What a YlxP-like protein asks of an antibody: questions on one interface

A tryptophan in a surface loop is the most distinctive feature of this site. It is large, flat and greasy, and it has acidic side chains for neighbours. The target is a YlxP-like protein from Bacillota, and the binder is an antibody Fv, with a heavy chain (HC) and a light chain (LC). Structures and outcomes alike are computed, not measured: each shift in binding is a model's estimate from the predicted complex, and whether any of these antibodies really binds is unknown.

Target sequence: MTVLLLTLTLRAPWCLSLKDKRSEVKRLIARLRSQFNASACETGRQDMLTLIELGVAALAFDHAQADSIVERVAAFVEANTDAELLSVSAEYR

Starting antibody, the first baseline: VH: EVQLVESGGGLIQPGGSLRLSCVVSGFTVSNYVISWIRQAPGKGLEWVSVIVSSGRTYYADSVKGRFTISRDSSQNTLYLQMNSLRAEDTAVYYCARLYYNSGAWGQGTLVTVSS VL: DIQMTQSPSPLSASVGDRVTITCQASQDINKFLNWYQQKPGKAPKLLIHDASSLQAGVPSRFSGSGSGTDFTFTISSLQPEDIATYYCQQDIMFPFTFGGGTKVEIK

Computed backbone of the complex, before any changes:
Amino acid sequence: MTVLLLTLTLRAPWCLSLKDKRSEVKRLIARLRSQFNASACETGRQDMLTLIELGVAALAFDHAQADSIVERVAAFVEANTDAELLSVSAEYR
Amino acid sequence: EVQLVESGGGLIQPGGSLRLSCVVSGFTVSNYVISWIRQAPGKGLEWVSVIVSSGRTYYADSVKGRFTISRDSSQNTLYLQMNSLRAEDTAVYYCARLYYNSGAWGQGTLVTVSS
Amino acid sequence: DIQMTQSPSPLSASVGDRVTITCQASQDINKFLNWYQQKPGKAPKLLIHDASSLQAGVPSRFSGSGSGTDFTFTISSLQPEDIATYYCQQDIMFPFTFGGGTKVEIK
Repeated sequence: MTVLLLTLTLRAPWCLSLKDKRSEVKRLIARLRSQFNASACETGRQDMLTLIELGVAALAFDHAQADSIVERVAAFVEANTDAELLSVSAEYR
Repeated sequence: EVQLVESGGGLIQPGGSLRLSCVVSGFTVSNYVISWIRQAPGKGLEWVSVIVSSGRTYYADSVKGRFTISRDSSQNTLYLQMNSLRAEDTAVYYCARLYYNSGAWGQGTLVTVSS
Repeated sequence: DIQMTQSPSPLSASVGDRVTITCQASQDINKFLNWYQQKPGKAPKLLIHDASSLQAGVPSRFSGSGSGTDFTFTISSLQPEDIATYYCQQDIMFPFTFGGGTKVEIK
């Protein structure tokens, strides 16, 4: 059994207020939770309103399944937001 | 091959209206962030408007309320409806695929607003 | 809105000279700074994205550096075909904004 911890960084140039950022984050988190059997939340401090950091945690049977989840989450995020996916970082535990 | 071709520019009186078109090939207009950018004669570049892939639109303060960006996916075409035109709207108007480290621009279409 | 202040403008240099153009943002834009080249009568051409990353097919004499608020664009050895106006542009926040441009001329 492997615990997968993903960190995703996104750029959303239209987030001009804290309200705009919260709206983007909330919408994307809800989509991640409904699509994947995973916990998701905003993680980390970002100094800029237009930079978003999300964390996703999931259980996987093995490391190969965890890698498959990483690929599927990244593809899903790119297809389900206007924001540019800048990086994906995975930790396995 | 990615191409963007603008048309619809011309001479118009102040207060008039024009609709610019940008016909896109090599990609689907609704899948990308596409902007209108303008350049007054002898001047620098000014970002005017953008439509993002979800269909949300944003405008520079100088044109807000007067200009409307839209697209037609069936014709793979981007539009800029320009109302209540002023002399300071005189410029070459470009459509461009900015964002995603893209550098695809059209050739531009000239709009002249003069009495 | 993020103001982009570009200098010098204009700039005169000889073929073979090292040309340096600076761009200052009114607030932190991280690395989200692009450099464009525009020749008379033509649309702008993207040369550099993310402050320092060259677009495919762009000659290696072009380079960029910087982060935060201060950015530099360099032509290591000016060629006759490099006569153009150069613009910096931020793409981190709407409205996307451009510097005022630097027209590079041959002495």

Residues are numbered sequentially along each chain, not by an antibody scheme. The tryptophan is target W14. Around it lie target P13 and L16, the acids E24, D82 and E84, the bases R11 and R27, and a greasier stretch that includes M48 and L51. Each mutant below is compared with the baseline of the moment, which changes only when a mutant is predicted to do better.

Take a mutant with three substitutions, HC S54W, HC Y58H and LC I92L. In the baseline, HC S54 hydrogen-bonds to target D82 through both backbone and side chain, HC Y58 packs against W14, and LC I92 sits on R11, M48, T50 and L51 while its backbone bonds to T50. Can this combination be regarded as beneficial for engagement of the target? No, it is predicted to be strongly detrimental, and the baseline stands. The model settles on no reliable placement for the three new side chains, so the contacts cannot say which one does the harm. One likely contributor is S54W, which swaps a small hydrogen-bonding side chain for a very bulky one beside D82.

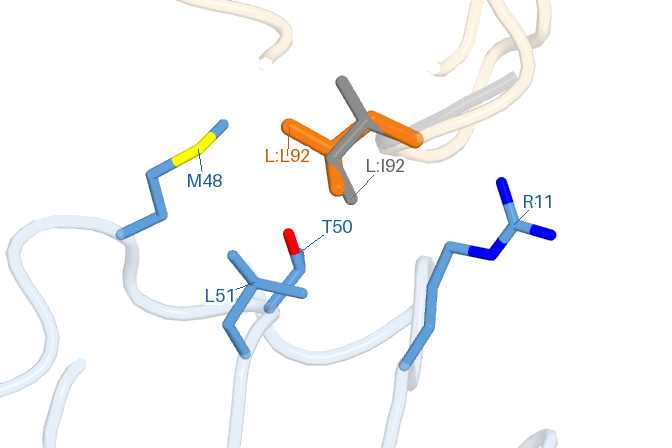
Close-up of LC I92L laid onto the baseline's pose, with the old side chain gray, the new one orange, and target residues R11, M48, T50 and L51 blue. Dashes in these pictures mark polar contacts in a single prediction; the text follows the consensus of the predictions, so the two can differ.

Consider HC Y99K, a single substitution in CDR-H3. The tyrosine's side chain hydrogen-bonds to the backbone of target R11 and E84, and its ring rests on R11, P13 and E84. Does the lysine raise, lower, or preserve predicted binding to the target? It roughly preserves it, and the baseline stays unchanged. K99 makes no lasting contact with the target in the model, even though its positive charge might seem suited to E84. The likely reading is that the contacts of Y99 contribute little to predicted binding in this baseline.

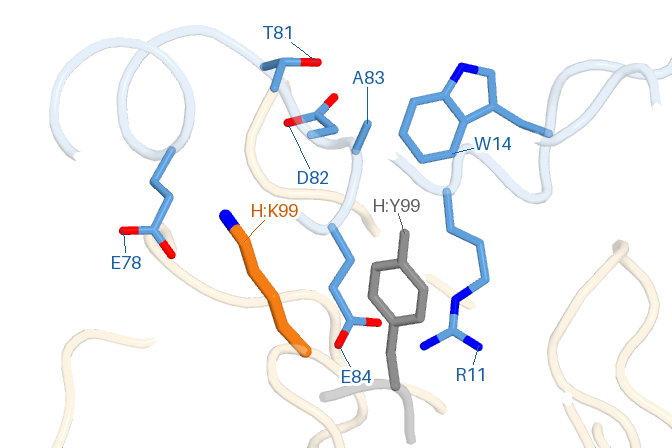
Close-up of HC Y99K, with target residues R11, W14, E78, T81, D82, A83 and E84.

Evaluate the effect of HC S53F, HC R56W and LC I92Y together on the affinity of the binder for the target. At the outset, HC S53 hydrogen-bonds to D82, HC R56 packs on W14 and forms salt bridges with E24 and D82, and LC I92 fills its place over R11, M48, T50 and L51. Predicted affinity decreases by a wide margin, so none of the three is kept. The new aromatic side chains have no dependable position in the model, and their effects cannot be separated. Losing the positive charge of R56 opposite two acids is probably part of the cost.

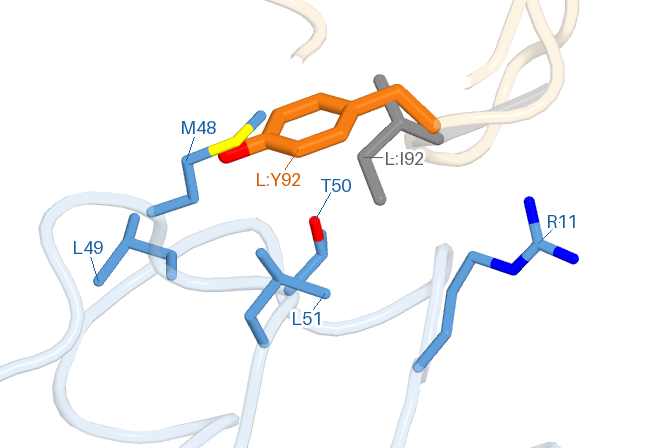
Close-up of LC I92Y laid onto the baseline's pose, with target residues R11, M48, L49, T50 and L51.

HC Y58D changes one residue of CDR-H2, a tyrosine whose ring lies against W14. What's the effect of this substitution on binding to the target? Negative, by the model's estimate, and plainly so; Y58 remains. D58 finds no stable partner on the target, and neighbouring HC R56 loses its salt bridge with D82. A short, charged side chain is presumably a poor substitute for an aromatic ring against a tryptophan.

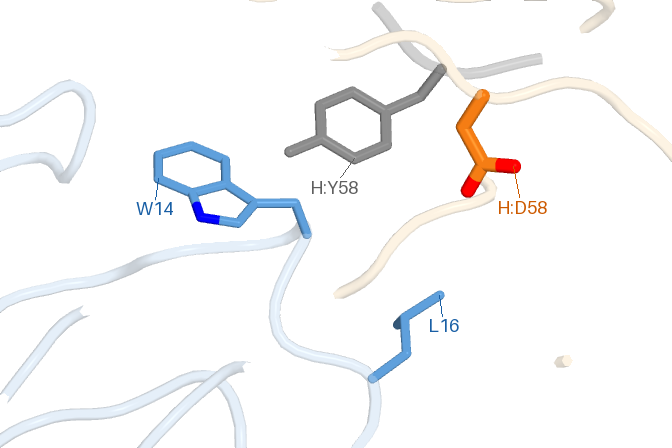
Close-up of HC Y58D, with target residues W14 and L16.

The next mutant combines HC N101T, LC F32Q and LC D91W. HC N101 makes only marginal contact with E84, LC F32 packs on R11, L51 and L86, and LC D91 forms a salt bridge with R11. Do these substitutions favour binding or disfavour it? They are expected to disfavour it heavily, and the baseline is kept. No trustworthy pose emerges for the new residues, so blame cannot be assigned. It seems likely that D91W hurts, since it removes the negative charge that faces R11.

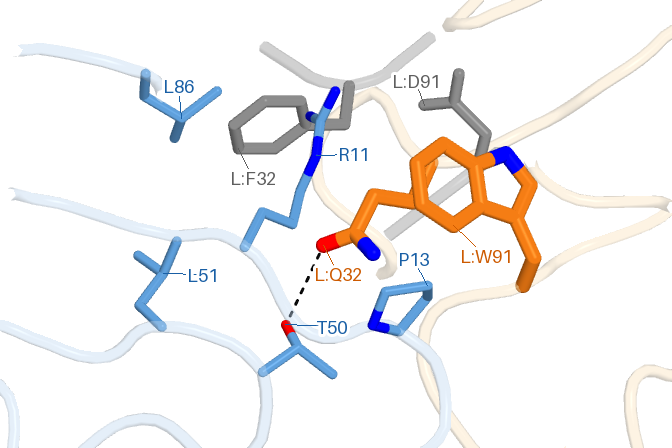
Close-up of LC F32Q and LC D91W, with target residues R11, P13, T50, L51 and L86.

LC F94 lies in CDR-L3, where its backbone pairs with the backbone of P13 and its ring packs on P13 and W14. Can F94L, made alone, be regarded as beneficial for engagement of the target? Yes, the model predicts a clear benefit, and L94 enters the baseline. The backbone pairing survives, while the side chain now touches W14 and L16 instead of P13 and W14. Elsewhere HC V33 gains contact with W14 and D82, and the backbone of LC D91 bonds to R11, but HC S54 loses its hydrogen bonds to D82. With gains and losses so mixed, the contacts do not fully explain the improvement.

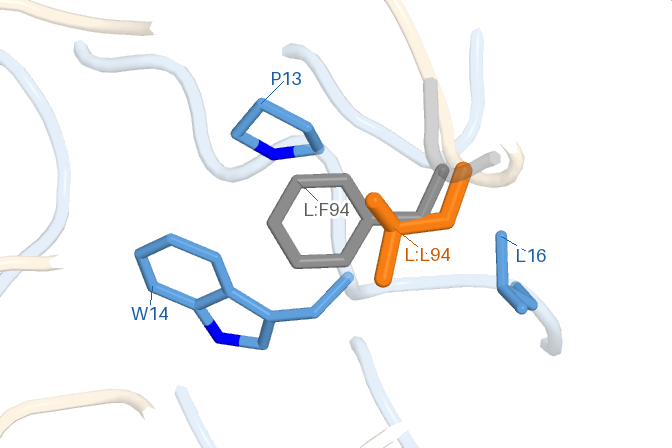
Close-up of LC F94L, with target residues P13, W14 and L16.

Consider HC V52L, LC L94F and LC F96Y, made together on that new baseline. HC V52 packs on W14, LC L94 on W14 and L16, and LC F96 on P13; L94F puts back the phenylalanine of the starting antibody. Does the trio raise, lower, or preserve binding to the target? It raises it, according to the prediction, and all three substitutions are carried forward. L52 reaches both W14 and D82, F94 again covers P13 and W14, and Y96 still packs on P13. HC S54 recovers its hydrogen bonds to D82, and HC R56 packs on W14 once more. The larger greasy side chain of L52 may help, but the credit cannot be divided among the three.

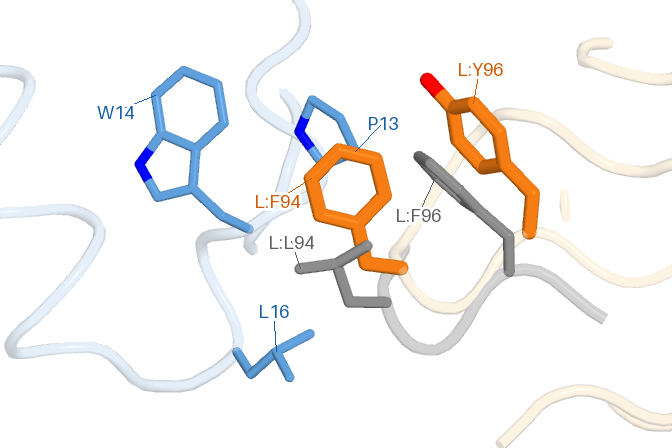
Close-up of LC L94F and LC F96Y, with target residues P13, W14 and L16.

Evaluate the effect of LC I92V, LC F94L and LC Y96F on the affinity of the binder for the target. All three sit in CDR-L3: I92 covers R11, M48, T50 and L51, F94 lies on P13 and W14, and Y96 on P13. Predicted affinity decreases, and the baseline holds. V92 keeps its backbone bond to T50 but packs only on M48, whereas L94 and F96 touch the same residues as their predecessors. HC R56 also loses its salt bridge with D82. The smaller valine probably fills the space less well, though the other two changes may contribute.

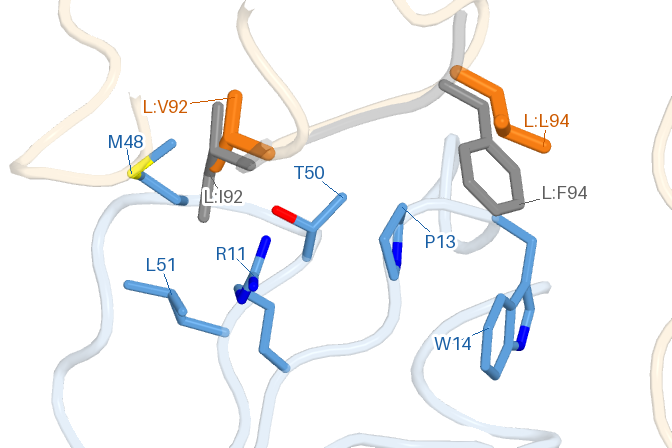
Close-up of LC I92V and LC F94L, with target residues R11, P13, W14, M48, T50 and L51.

LC F94I returns to the same phenylalanine, still paired with P13 through its backbone and packed on P13 and W14. What's the effect of this lone substitution on binding to the target? Negative, and severely so in the model; F94 stays. Yet I94 keeps the backbone pairing, still packs on P13 and W14, and even adds L16. The contacts do not explain so large a predicted loss.

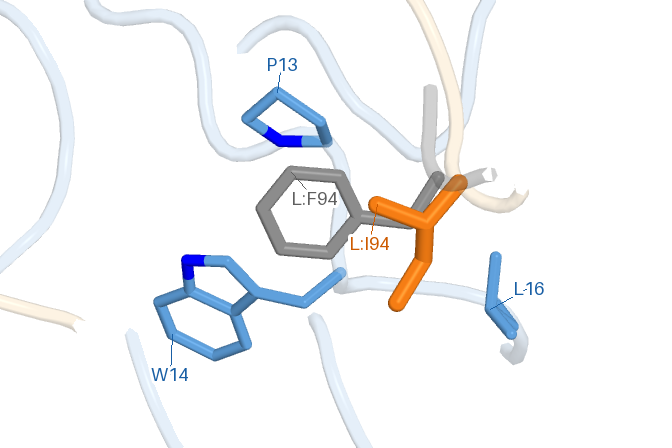
Close-up of LC F94I, with target residues P13, W14 and L16.

Another triple mutant carries HC L52D, HC Y58F and HC Y99D. In the current baseline L52 packs on W14 and D82, Y58 on W14, and Y99 on E84, with its side chain also bonding to the backbone of D82. Do these substitutions favour binding or disfavour it? They disfavour it, with a large predicted loss, and are not adopted. None of the new side chains is placed with confidence, which leaves Y58F unjudged. Two added acids close to D82 and E84 probably invite repulsion.

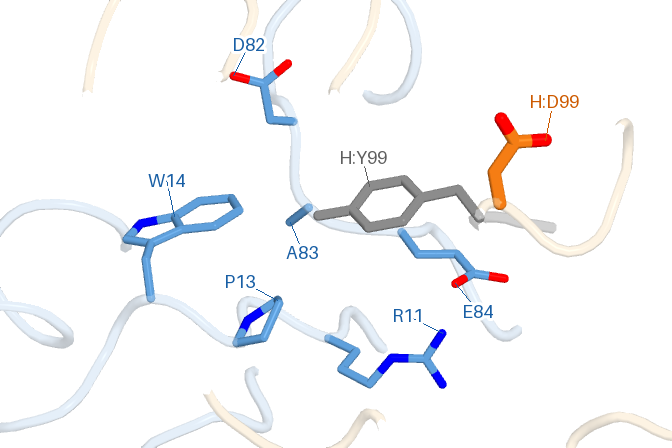
Close-up of HC Y99D, with target residues R11, P13, W14, D82, A83 and E84.

Can HC L52V, HC Y99R and LC I92N, taken together, be regarded as beneficial for engagement of the target? They replace L52 on W14 and D82, Y99 on E84 and the backbone of D82, and I92 on its patch of R11, M48, T50 and L51. No, the combination is predicted to be highly detrimental, and the baseline is untouched. V52 keeps D82 but drops W14, R99 holds on to nothing, and N92 bonds to T50 without any of the former packing. Polar asparagine is likely a poor match for the greasy part of that patch, but its share of the loss is not isolated.

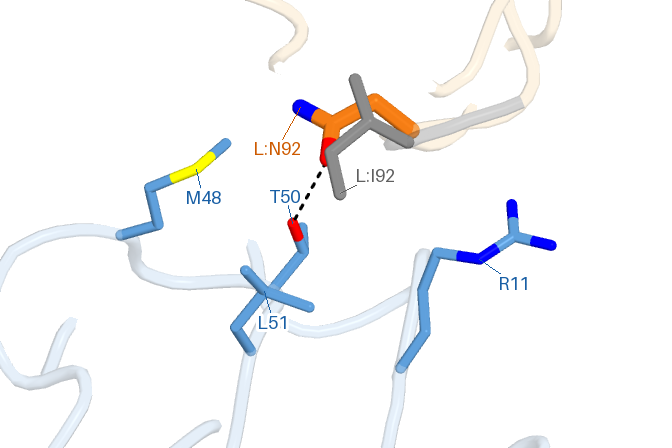
Close-up of LC I92N, with target residues R11, M48, T50 and L51.

Consider HC S54I on its own. The serine hydrogen-bonds to D82 through both its backbone and its side chain. Does isoleucine raise, lower, or preserve binding to the target? It lowers it markedly in the model, so S54 is retained. I54 only grazes D82, and both hydrogen bonds are gone; HC R56 also loses its packing on W14 and its salt bridge with D82. The simplest inference is that a greasy side chain, unable to hydrogen-bond, suits an acid badly.

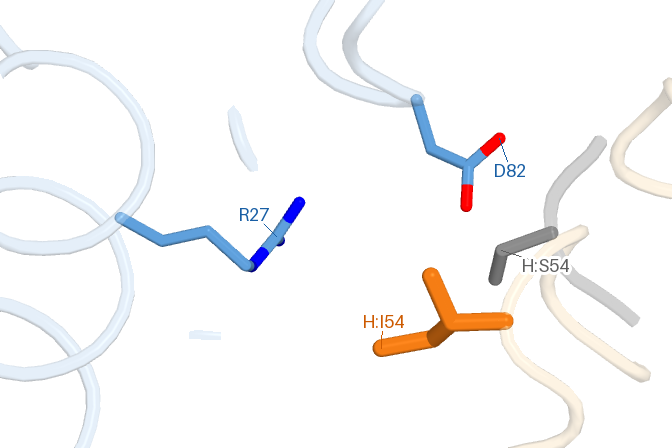
Close-up of HC S54I, with target residues R27 and D82.

Evaluate the effect of HC L52V, LC F32M and LC M93W on the affinity of the binder for the target. L52 packs on W14 and D82, F32 on R11, L51 and L86, and M93 on L16 and T50. Affinity is predicted to decrease sharply, and the baseline remains. The modelled positions of the new side chains are too uncertain to interpret, so no single substitution can be held responsible. Tryptophan's extra bulk at position 93 is one possible cause.

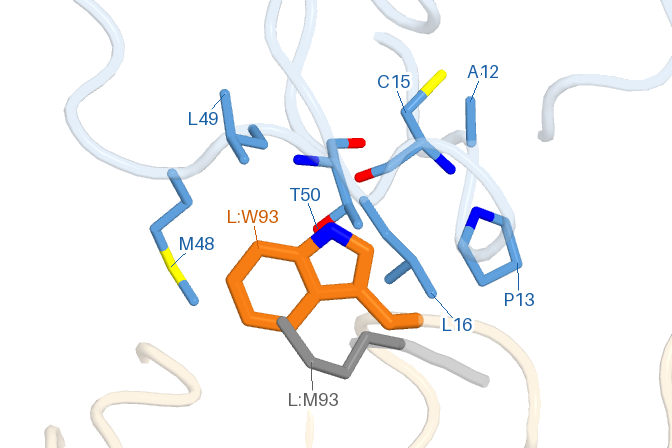
Close-up of LC M93W laid onto the baseline's pose, with target residues A12, P13, C15, L16, M48, L49 and T50.

LC I92E places an acid where isoleucine packs on R11, M48, T50 and L51 and bonds to T50 through its backbone. What's the effect of this single substitution on binding to the target? Negative, with a large predicted drop, and I92 stays. E92 hydrogen-bonds to T50 but loses all the packing, and HC S54 gives up its hydrogen bonds to D82. A charged side chain is probably costly beside M48 and L51, even with R11 nearby.

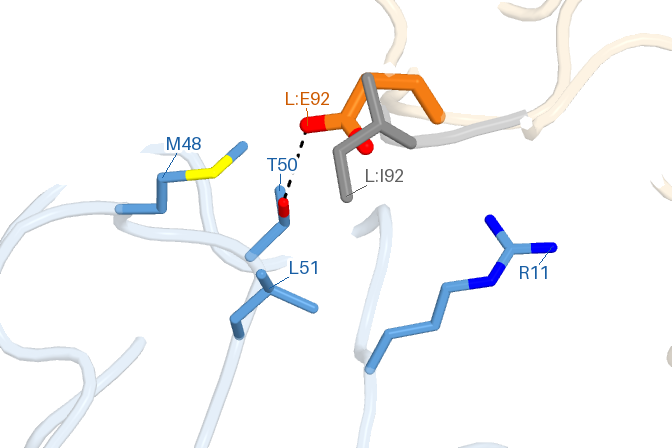
Close-up of LC I92E, with target residues R11, M48, T50 and L51.

LC F94Y adds just a hydroxyl group to the ring that packs on P13 and W14. Does it favour binding or disfavour it? It disfavours it, and the modelled loss is large; F94 is kept. Y94 retains the backbone pairing and both packing partners. Farther off, HC R56 loses its salt bridge with D82 and HC Y99 its bond to the D82 backbone. Why so small a change should disturb them is not clear from the contacts.

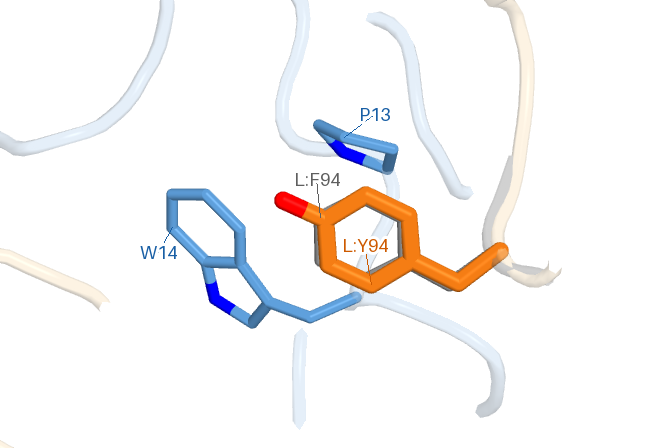
Close-up of LC F94Y, with target residues P13 and W14.

The overall best is therefore the baseline that has stood since HC V52L, LC L94F and LC F96Y came in together. Because position 94 is back to phenylalanine, it differs from the starting antibody only by HC V52L and LC F96Y, and it is predicted to bind far better.

Final antibody: VH: EVQLVESGGGLIQPGGSLRLSCVVSGFTVSNYVISWIRQAPGKGLEWVSVILSSGRTYYADSVKGRFTISRDSSQNTLYLQMNSLRAEDTAVYYCARLYYNSGAWGQGTLVTVSS VL: DIQMTQSPSPLSASVGDRVTITCQASQDINKFLNWYQQKPGKAPKLLIHDASSLQAGVPSRFSGSGSGTDFTFTISSLQPEDIATYYCQQDIMFPYTFGGGTKVEIK

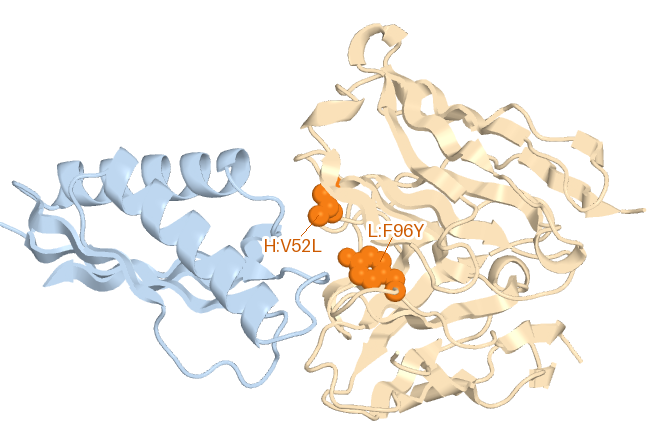
The whole final complex, target pale blue and binder pale orange, with the side chains that differ from the start shown as orange spheres.

What, then, does this target want from a binder? For W14, the predictions favor a greasy and aromatic surround: HC L52, HC Y58 and LC F94, with HC R56 adding a positive charge that also answers E24 and D82. An acid at HC 58 is best avoided. For D82, they favor a small hydrogen-bonding serine at HC 54; isoleucine there fares far worse on its own. Over M48 and L51, they favor isoleucine at LC 92. Glutamate alone is heavily penalized, and every other replacement tried there belongs to a losing combination.

Some lessons are less certain. LC 94 depends on its surroundings: leucine helps in the starting antibody, yet isoleucine and tyrosine each cost a great deal in the later baseline. HC L52 and LC Y96 arrive together, so their separate value is unknown. HC 99 accepts lysine at no clear cost in the starting antibody, while aspartate and arginine appear only in losing combinations. LC F32, LC D91 and LC M93 are likewise changed only in company; keeping them, with D91 facing R11, is the cautious choice.